The surface we are looking at belongs to archaeal ribonuclease P protein component 1. Its strands present a patch of hydrophobic side chains, bordered by loops and helices rich in charged residues. Over it lies an 86-residue helical minibinder.

Here is the target: MEFNKKRLAISELIGLDVKIIESENRLNMGIKGKIIDETKNMFIIKTKETRKKIIKDQCVFEFKFNGKNIQINGKSLSVRPEERIKQR

And here is the starting binder: SEADRLLDSFVEVAKGLIEELKRVGGSKEKIERLEREGYVLLRLFSMEVSMLDISDEERRRMFNRFMNFMEKDFFDLVEEVRRRHQ

In silico complex, binder last:
Amino acid sequence: MEFNKKRLAISELIGLDVKIIESENRLNMGIKGKIIDETKNMFIIKTKETRKKIIKDQCVFEFKFNGKNIQINGKSLSVRPEERIKQR
Amino acid sequence: SEADRLLDSFVEVAKGLIEELKRVGGSKEKIERLEREGYVLLRLFSMEVSMLDISDEERRRMFNRFMNFMEKDFFDLVEEVRRRHQ
């Protein structure tokens, strides 16, 4: 299998199921849904009822992978694509 | 170390994907979803590693360790399963 920066760079978080398990803003605690849009600093998460704008660096997210979960600090997700290329 | 703990946690998630891949049968949609999740997991690892207080050389070495594991233990299996069920 060949490592390919382009395939890695096009892997998007949009469409993933996520849950907020820690947040500086307590109103966001326990929100779960599907990521439908992303900017440098925010996710838009579709819940059952509405769409929520979530500031990434205020939260810890739990991503679900086939019955396994991984916790990601939202500060890690707040890097612009251009900056991620520099850090590779 | 913090970097080793990060790697271990991502490897554990990847093992879950591997086990599901072994059980997927001939579902093309499930195989493709698992492959996509593997790339997402690599991307998330890269983003987490970028936040560690380590050198650029160490950062690249940590990413390469996870990428090599994923290549040998996950992505090669994806291709084997895909061939088996074409």

The binder's first two helices cover target F65, I70 and I72, with the second also reaching the charged border. The third touches the target's amino terminus. Each design mutates the best sequence so far, which we call the template. All structures and outcomes are computed rather than measured, with each change judged by how the predicted interface responds.

## Design 1: M47G and S50N

We begin in helix 2 with M47G and S50N, and predicted binding is greatly improved. Binder M47 rested against target L77 and R84, whereas glycine only grazes S76. Position 50 stays against target Q87. Meanwhile, binder R43 gains contact with target L13 and a salt bridge to E38, though it also nears the positive K56. Removing the methionine may give the arginine room to settle. Both mutations go forward.

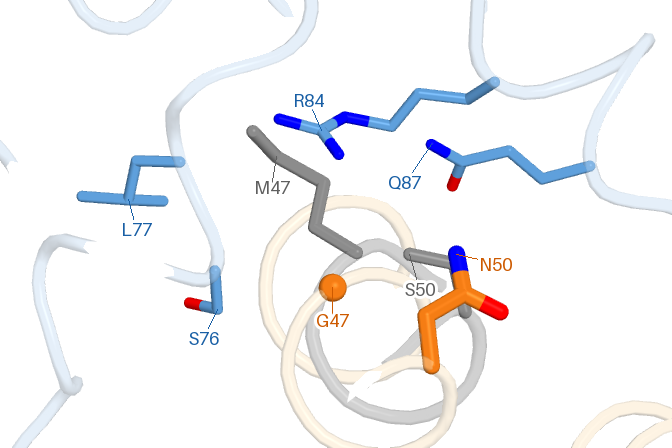
M47G and S50N, with old side chains gray, new ones orange, and target S76, L77, R84 and Q87 blue. These views use one predicted model apiece and draw its polar contacts as dashes; only those that persist from model to model count as bonds in the text.

## Design 2: K28E, E37Q, V40A and N50D

With K28E, E37Q, V40A and N50D, all in helix 2, the modelled interface improves. Binder Q37 trades a hydrogen bond to target N66 for packing against L16, while A40 meets target E12 in place of L16. Both still touch target F65, and binder R43 adds a hydrogen bond to the backbone of target L77. Position 50 lets go of target Q87, and position 28 has no lasting contact either way. We cannot divide the credit, and all four join the template.

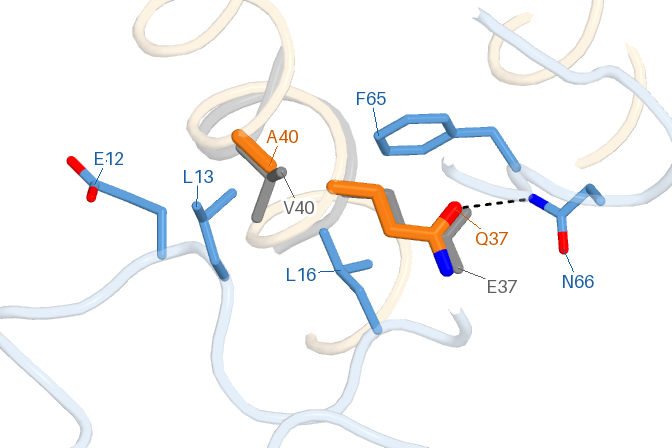
V40A and E37Q beside target E12, L13, L16, F65 and N66.

## Design 3: A40Y and L44V

Next come A40Y and L44V, a pair predicted to be very harmful. In the template, A40 fits against target E12 and F65, and L44 reaches target L13, F63, F65 and I72. The variant cannot be placed reliably, so we can only infer that tyrosine crowds the first site or that the shorter valine underfills the second.

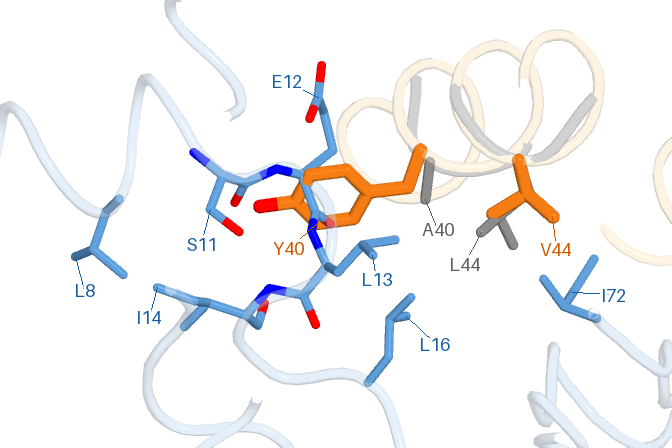
A40Y and L44V laid onto the template's pose, near target E12, L13, L16 and I72.

## Design 4: L34Y and R43E

The design carrying L34Y and R43E underperforms in silico. Reversing the charge at binder position 43 gives up salt bridges to target E12 and E38 and the backbone bond to L77. The glutamate pairs with target R84 instead, and binder Y34 makes fuller contact with target N66, but these gains apparently fall short.

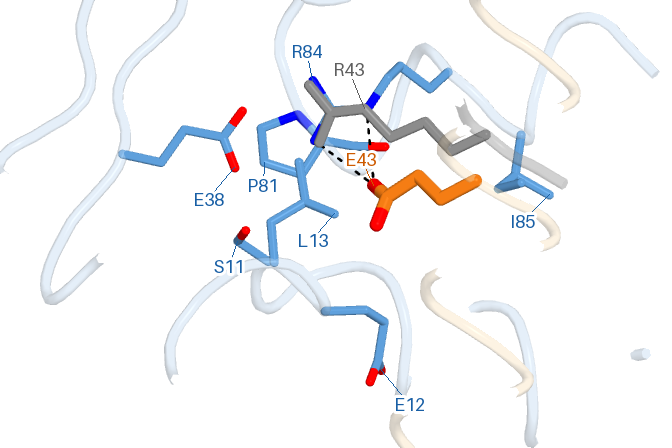
R43E among target E12, L13, E38, R84 and I85.

## Design 5: E12R, L17Y, R36Y and L44P

When the binder takes E12R, L17Y, R36Y and L44P, predicted binding is sharply reduced, and no dependable arrangement emerges. Proline is the natural suspect, since it removes a central leucine and tends to break helices. But binder L17 also touched target F65, and R36 bonded to the backbone of target I14, so several losses may contribute.

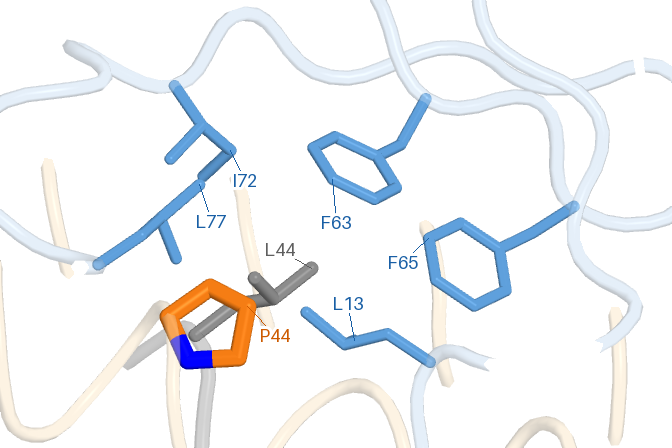
L44P overlaid on the template's pose, with target L13, F63, F65, I72 and L77.

## Design 6: Q37Y and A40F

Q37Y and A40F put two aromatic rings on helix 2, and the modelled interface deteriorates badly. Both original residues leaned on target F65, and the new contacts are too uncertain to read. Rings can suit a hydrophobic patch, but this helix may lie too close to accommodate them.

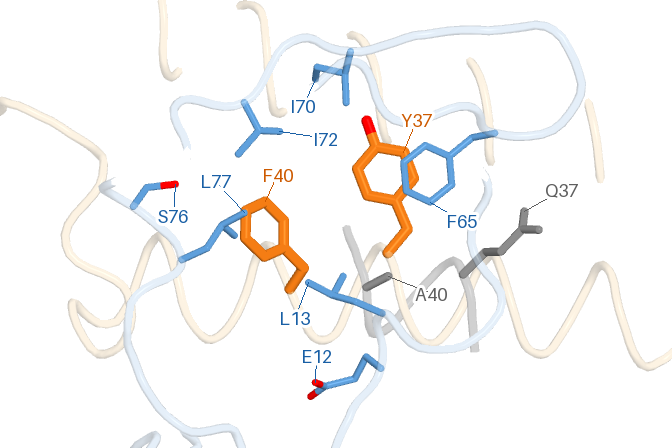
A40F and Q37Y placed on the template's pose, near target E12, L13, F65 and I72.

## Design 7: S9A, Q37F, M51W and R61Q

Spread across all three helices, S9A, Q37F, M51W and R61Q are predicted to be very harmful together. The binder has no well-defined placement. Its S9 and R61 had little or no contact, so suspicion falls on the added bulk at position 37, previously against target L16 and F65, or at 51, previously against N73, K75 and S76.

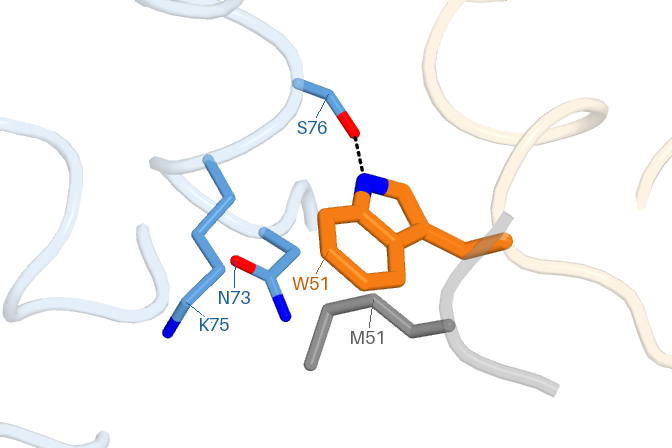
M51W with target N73, K75 and S76.

## Design 8: R43A and R60W

With R43A and R60W, predicted binding is reduced. Binder A43 touches target R84 and I85, but a methyl group cannot replace arginine's salt bridges or hydrogen bond. Binder L17 also loses target F65. On helix 3, W60 finds a new contact with target R88, seemingly too little to compensate.

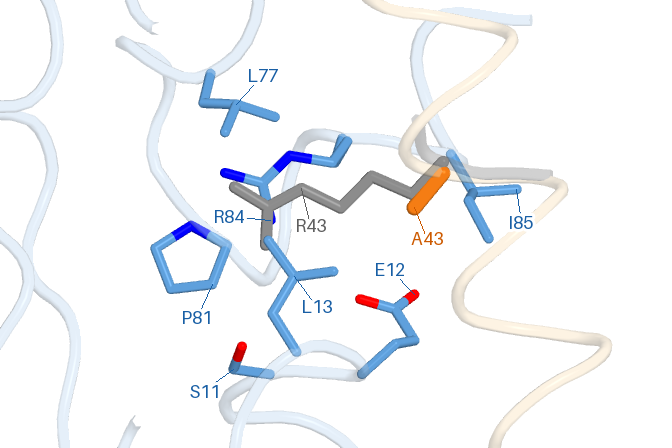
R43A amid target E12, L13, L77, R84 and I85.

## Design 9: I31V, R36D, Q37F and R43A

Combining I31V, R36D, Q37F and R43A gives a design that severely underperforms in silico. We have no trustworthy complex to inspect. Binder I31 had no stable contact, but both arginines made polar bonds to the target. Losing them, with a ring added beside target F65, may be why this fares worse than the previous design.

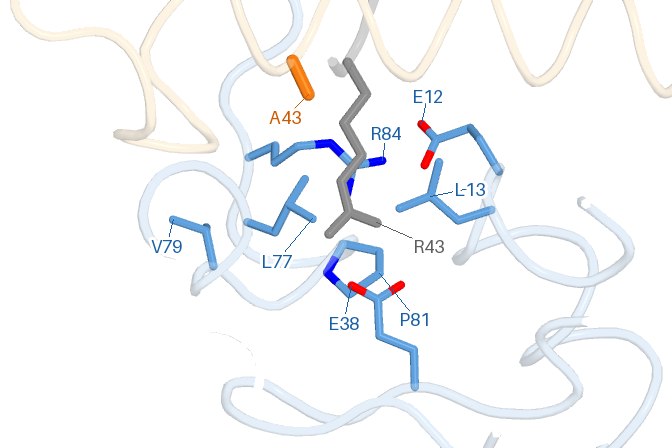
R43A superimposed on the template's pose, with target E12, L13, E38, L77 and R84.

## Design 10: S9Q and E29R

Now we take S9Q and E29R, and predicted binding is improved. On helix 1, S9 only brushed target I70, while the longer glutamine lies against it, plausibly extending coverage of the hydrophobic patch. Binder position 29 has no persistent contact before or after, so the contacts do not explain any part it plays. Both mutations enter the template.

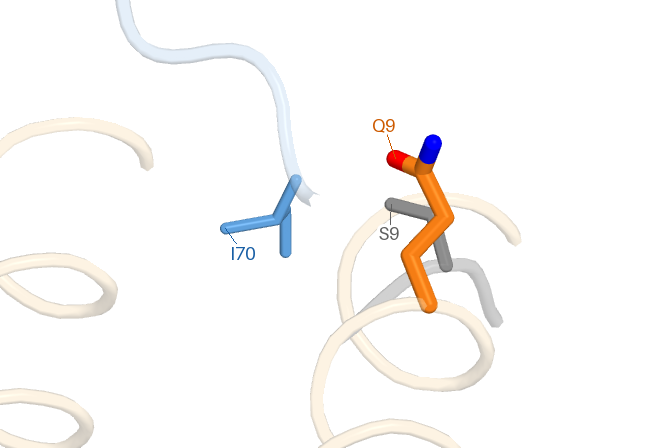
S9Q next to target I70.

## Design 11: G16S, Y39N, R43Y and M51H

Under G16S, Y39N, R43Y and M51H, the modelled interface deteriorates markedly. Binder S16 adds hydrogen bonds to target N66, but N39 loses target R7, and H51 keeps only S76. Binder Y43 still touches target L13 and now bonds to R84, yet it has no charge to offer E12 and E38. Those lost salt bridges probably account for part of the decline.

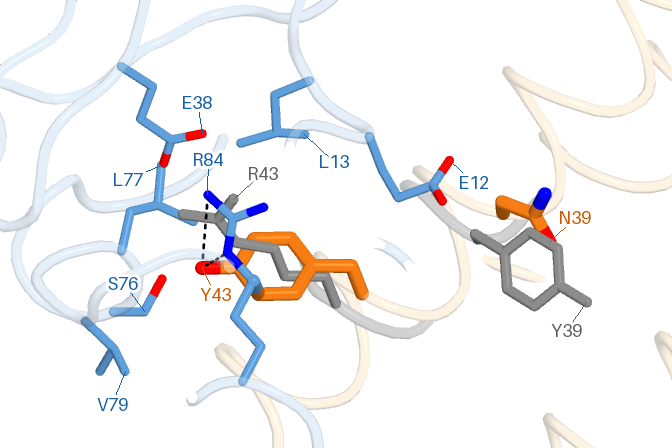
R43Y and Y39N near target E12, L13, E38, L77 and R84.

## Design 12: V13R, G47S, D50T and M51F

The set V13R, G47S, D50T and M51F is predicted to be highly harmful. Binder R13 bonds to the backbone of target N69 but leaves F65, and T50 lacks the salt bridge that D50 makes to target R84 in the current template. Binder F51 and E48 both lose target N73. Although S47 bonds to target S76, a side chain here may hinder the helix's close approach.

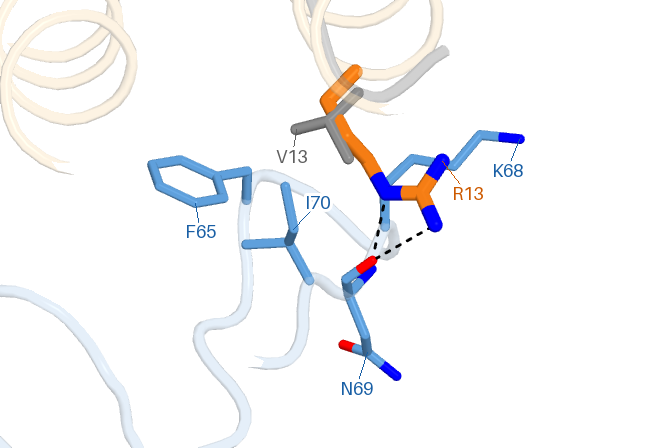
V13R alongside target F65, K68, N69 and I70.

## Design 13: G16Y and Q37M

After G16Y and Q37M, predicted binding is essentially unchanged. Binder Y16 spreads over target N66, G67 and K68, while M37 keeps F65 and exchanges L16 for N66. Elsewhere, binder R33 gains a salt bridge to target D17, and A40 loses target E12. Gains and losses seem to cancel, and we keep the existing template.

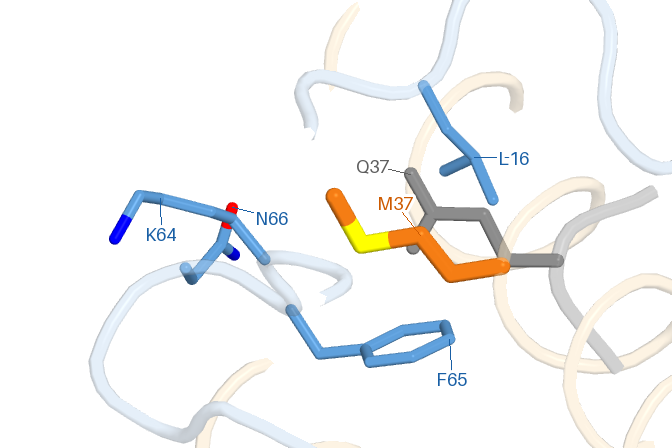
Q37M with target L16, K64, F65 and N66.

## Design 14: F10I and E12Q

In helix 1, F10I and E12Q are together predicted to be harmful. Isoleucine touches target I70 as phenylalanine did, and binder position 12 loses only a glancing contact with target K68. Further away, binder A40, L44 and E48 lose target E12, L13 and N73, respectively. Perhaps changing helix 1 alters how helix 2 sits.

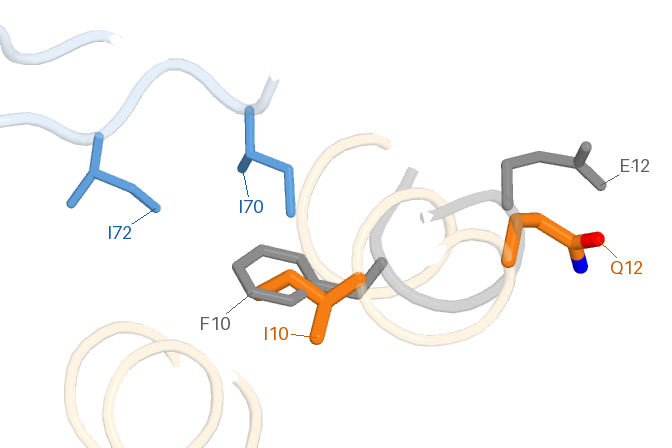
F10I and E12Q with target I70 and I72.

## Design 15: E12Y and R43H

Predicted binding is greatly reduced by the binder mutations E12Y and R43H. Y12 settles against target K68, and H43 hydrogen bonds to target R84 and the backbone of L8. But histidine is shorter than arginine and mostly neutral, and the salt bridges to target E12 and E38 disappear. Again, new contacts seem a poor substitute for that pairing.

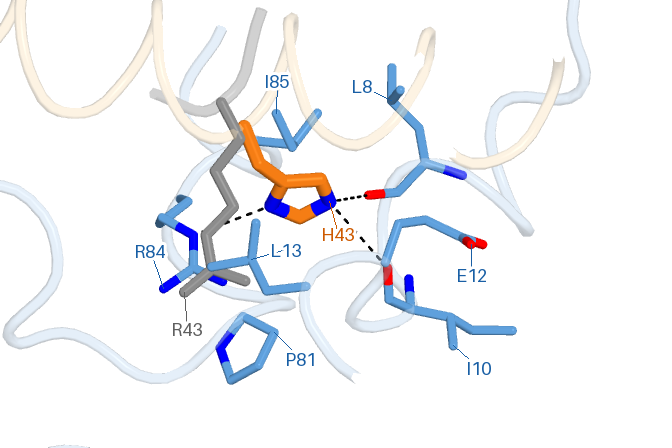
R43H among target L8, E12, L13, P81 and R84.

## Design 16: E2L, V13R, R43Y and G47A

With E2L, V13R, R43Y and G47A, the design underperforms in silico by a wide margin. Its position on the target is uncertain. Binder E2 had no regular partner, so likelier causes are the charge replacing valine at target F65 and I70, the missing arginine, or the added methyl near target S76.

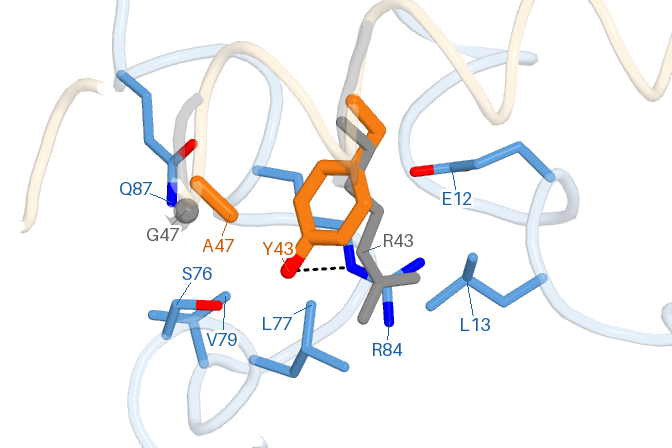
R43Y and G47A with target E12, L13, S76, L77 and R84.

## Design 17: Q37D and L52P

Here the mutations are Q37D and L52P, and the modelled interface deteriorates. Binder D37 keeps target F65 but loses L16, and a short, charged side chain is probably a poor match for these nonpolar neighbours. Position 52 lies in a binder loop without steady contact, though proline could affect that loop's shape.

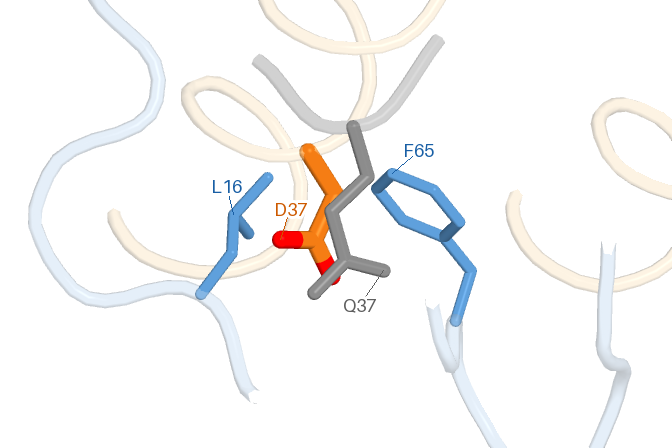
Q37D beside target L16 and F65.

## What the predictions favor

The best overall is design 10, which carries S9Q, K28E, E29R, E37Q, V40A, M47G and S50D relative to the start. Its predicted binding is greatly improved, and its interface is confidently modelled.

Its sequence is: SEADRLLDQFVEVAKGLIEELKRVGGSERKIERLERQGYALLRLFSGEVDMLDISDEERRRMFNRFMNFMEKDFFDLVEEVRRRHQ

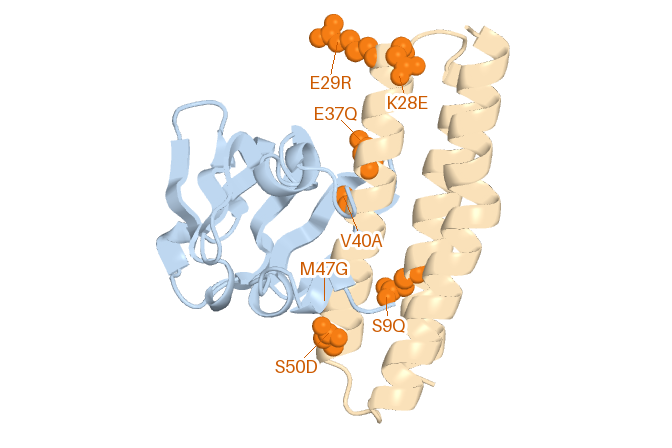
The whole final complex, with the target pale blue, the binder pale orange, and side chains that differ from the start as orange spheres.

So what does this target want? The predictions favor hydrophobic coverage of target F65, I70 and I72, supplied by binder F10, V13, L17, L41 and L44, with Q9 at the edge. Along helix 2 they favor small residues, alanine at 40 and glycine at 47, and a flexible, neutral side chain at 37, either glutamine or possibly methionine.

At the charged border, they favor arginine at binder position 43, long enough to lie against target L13 while pairing with E12 and E38. Every design that replaces it underperforms in silico. Nearby, binder E48 hydrogen bonds to target N73 and S76, D50 pairs with target R84, and M51 covers target N73, K75 and S76.

The predictions argue against aromatic rings at binder positions 37, 40 and 51, arginine at 13, aspartate at 37, and valine or proline at 44. Because the mutations always come in groups, each of these preferences remains an inference.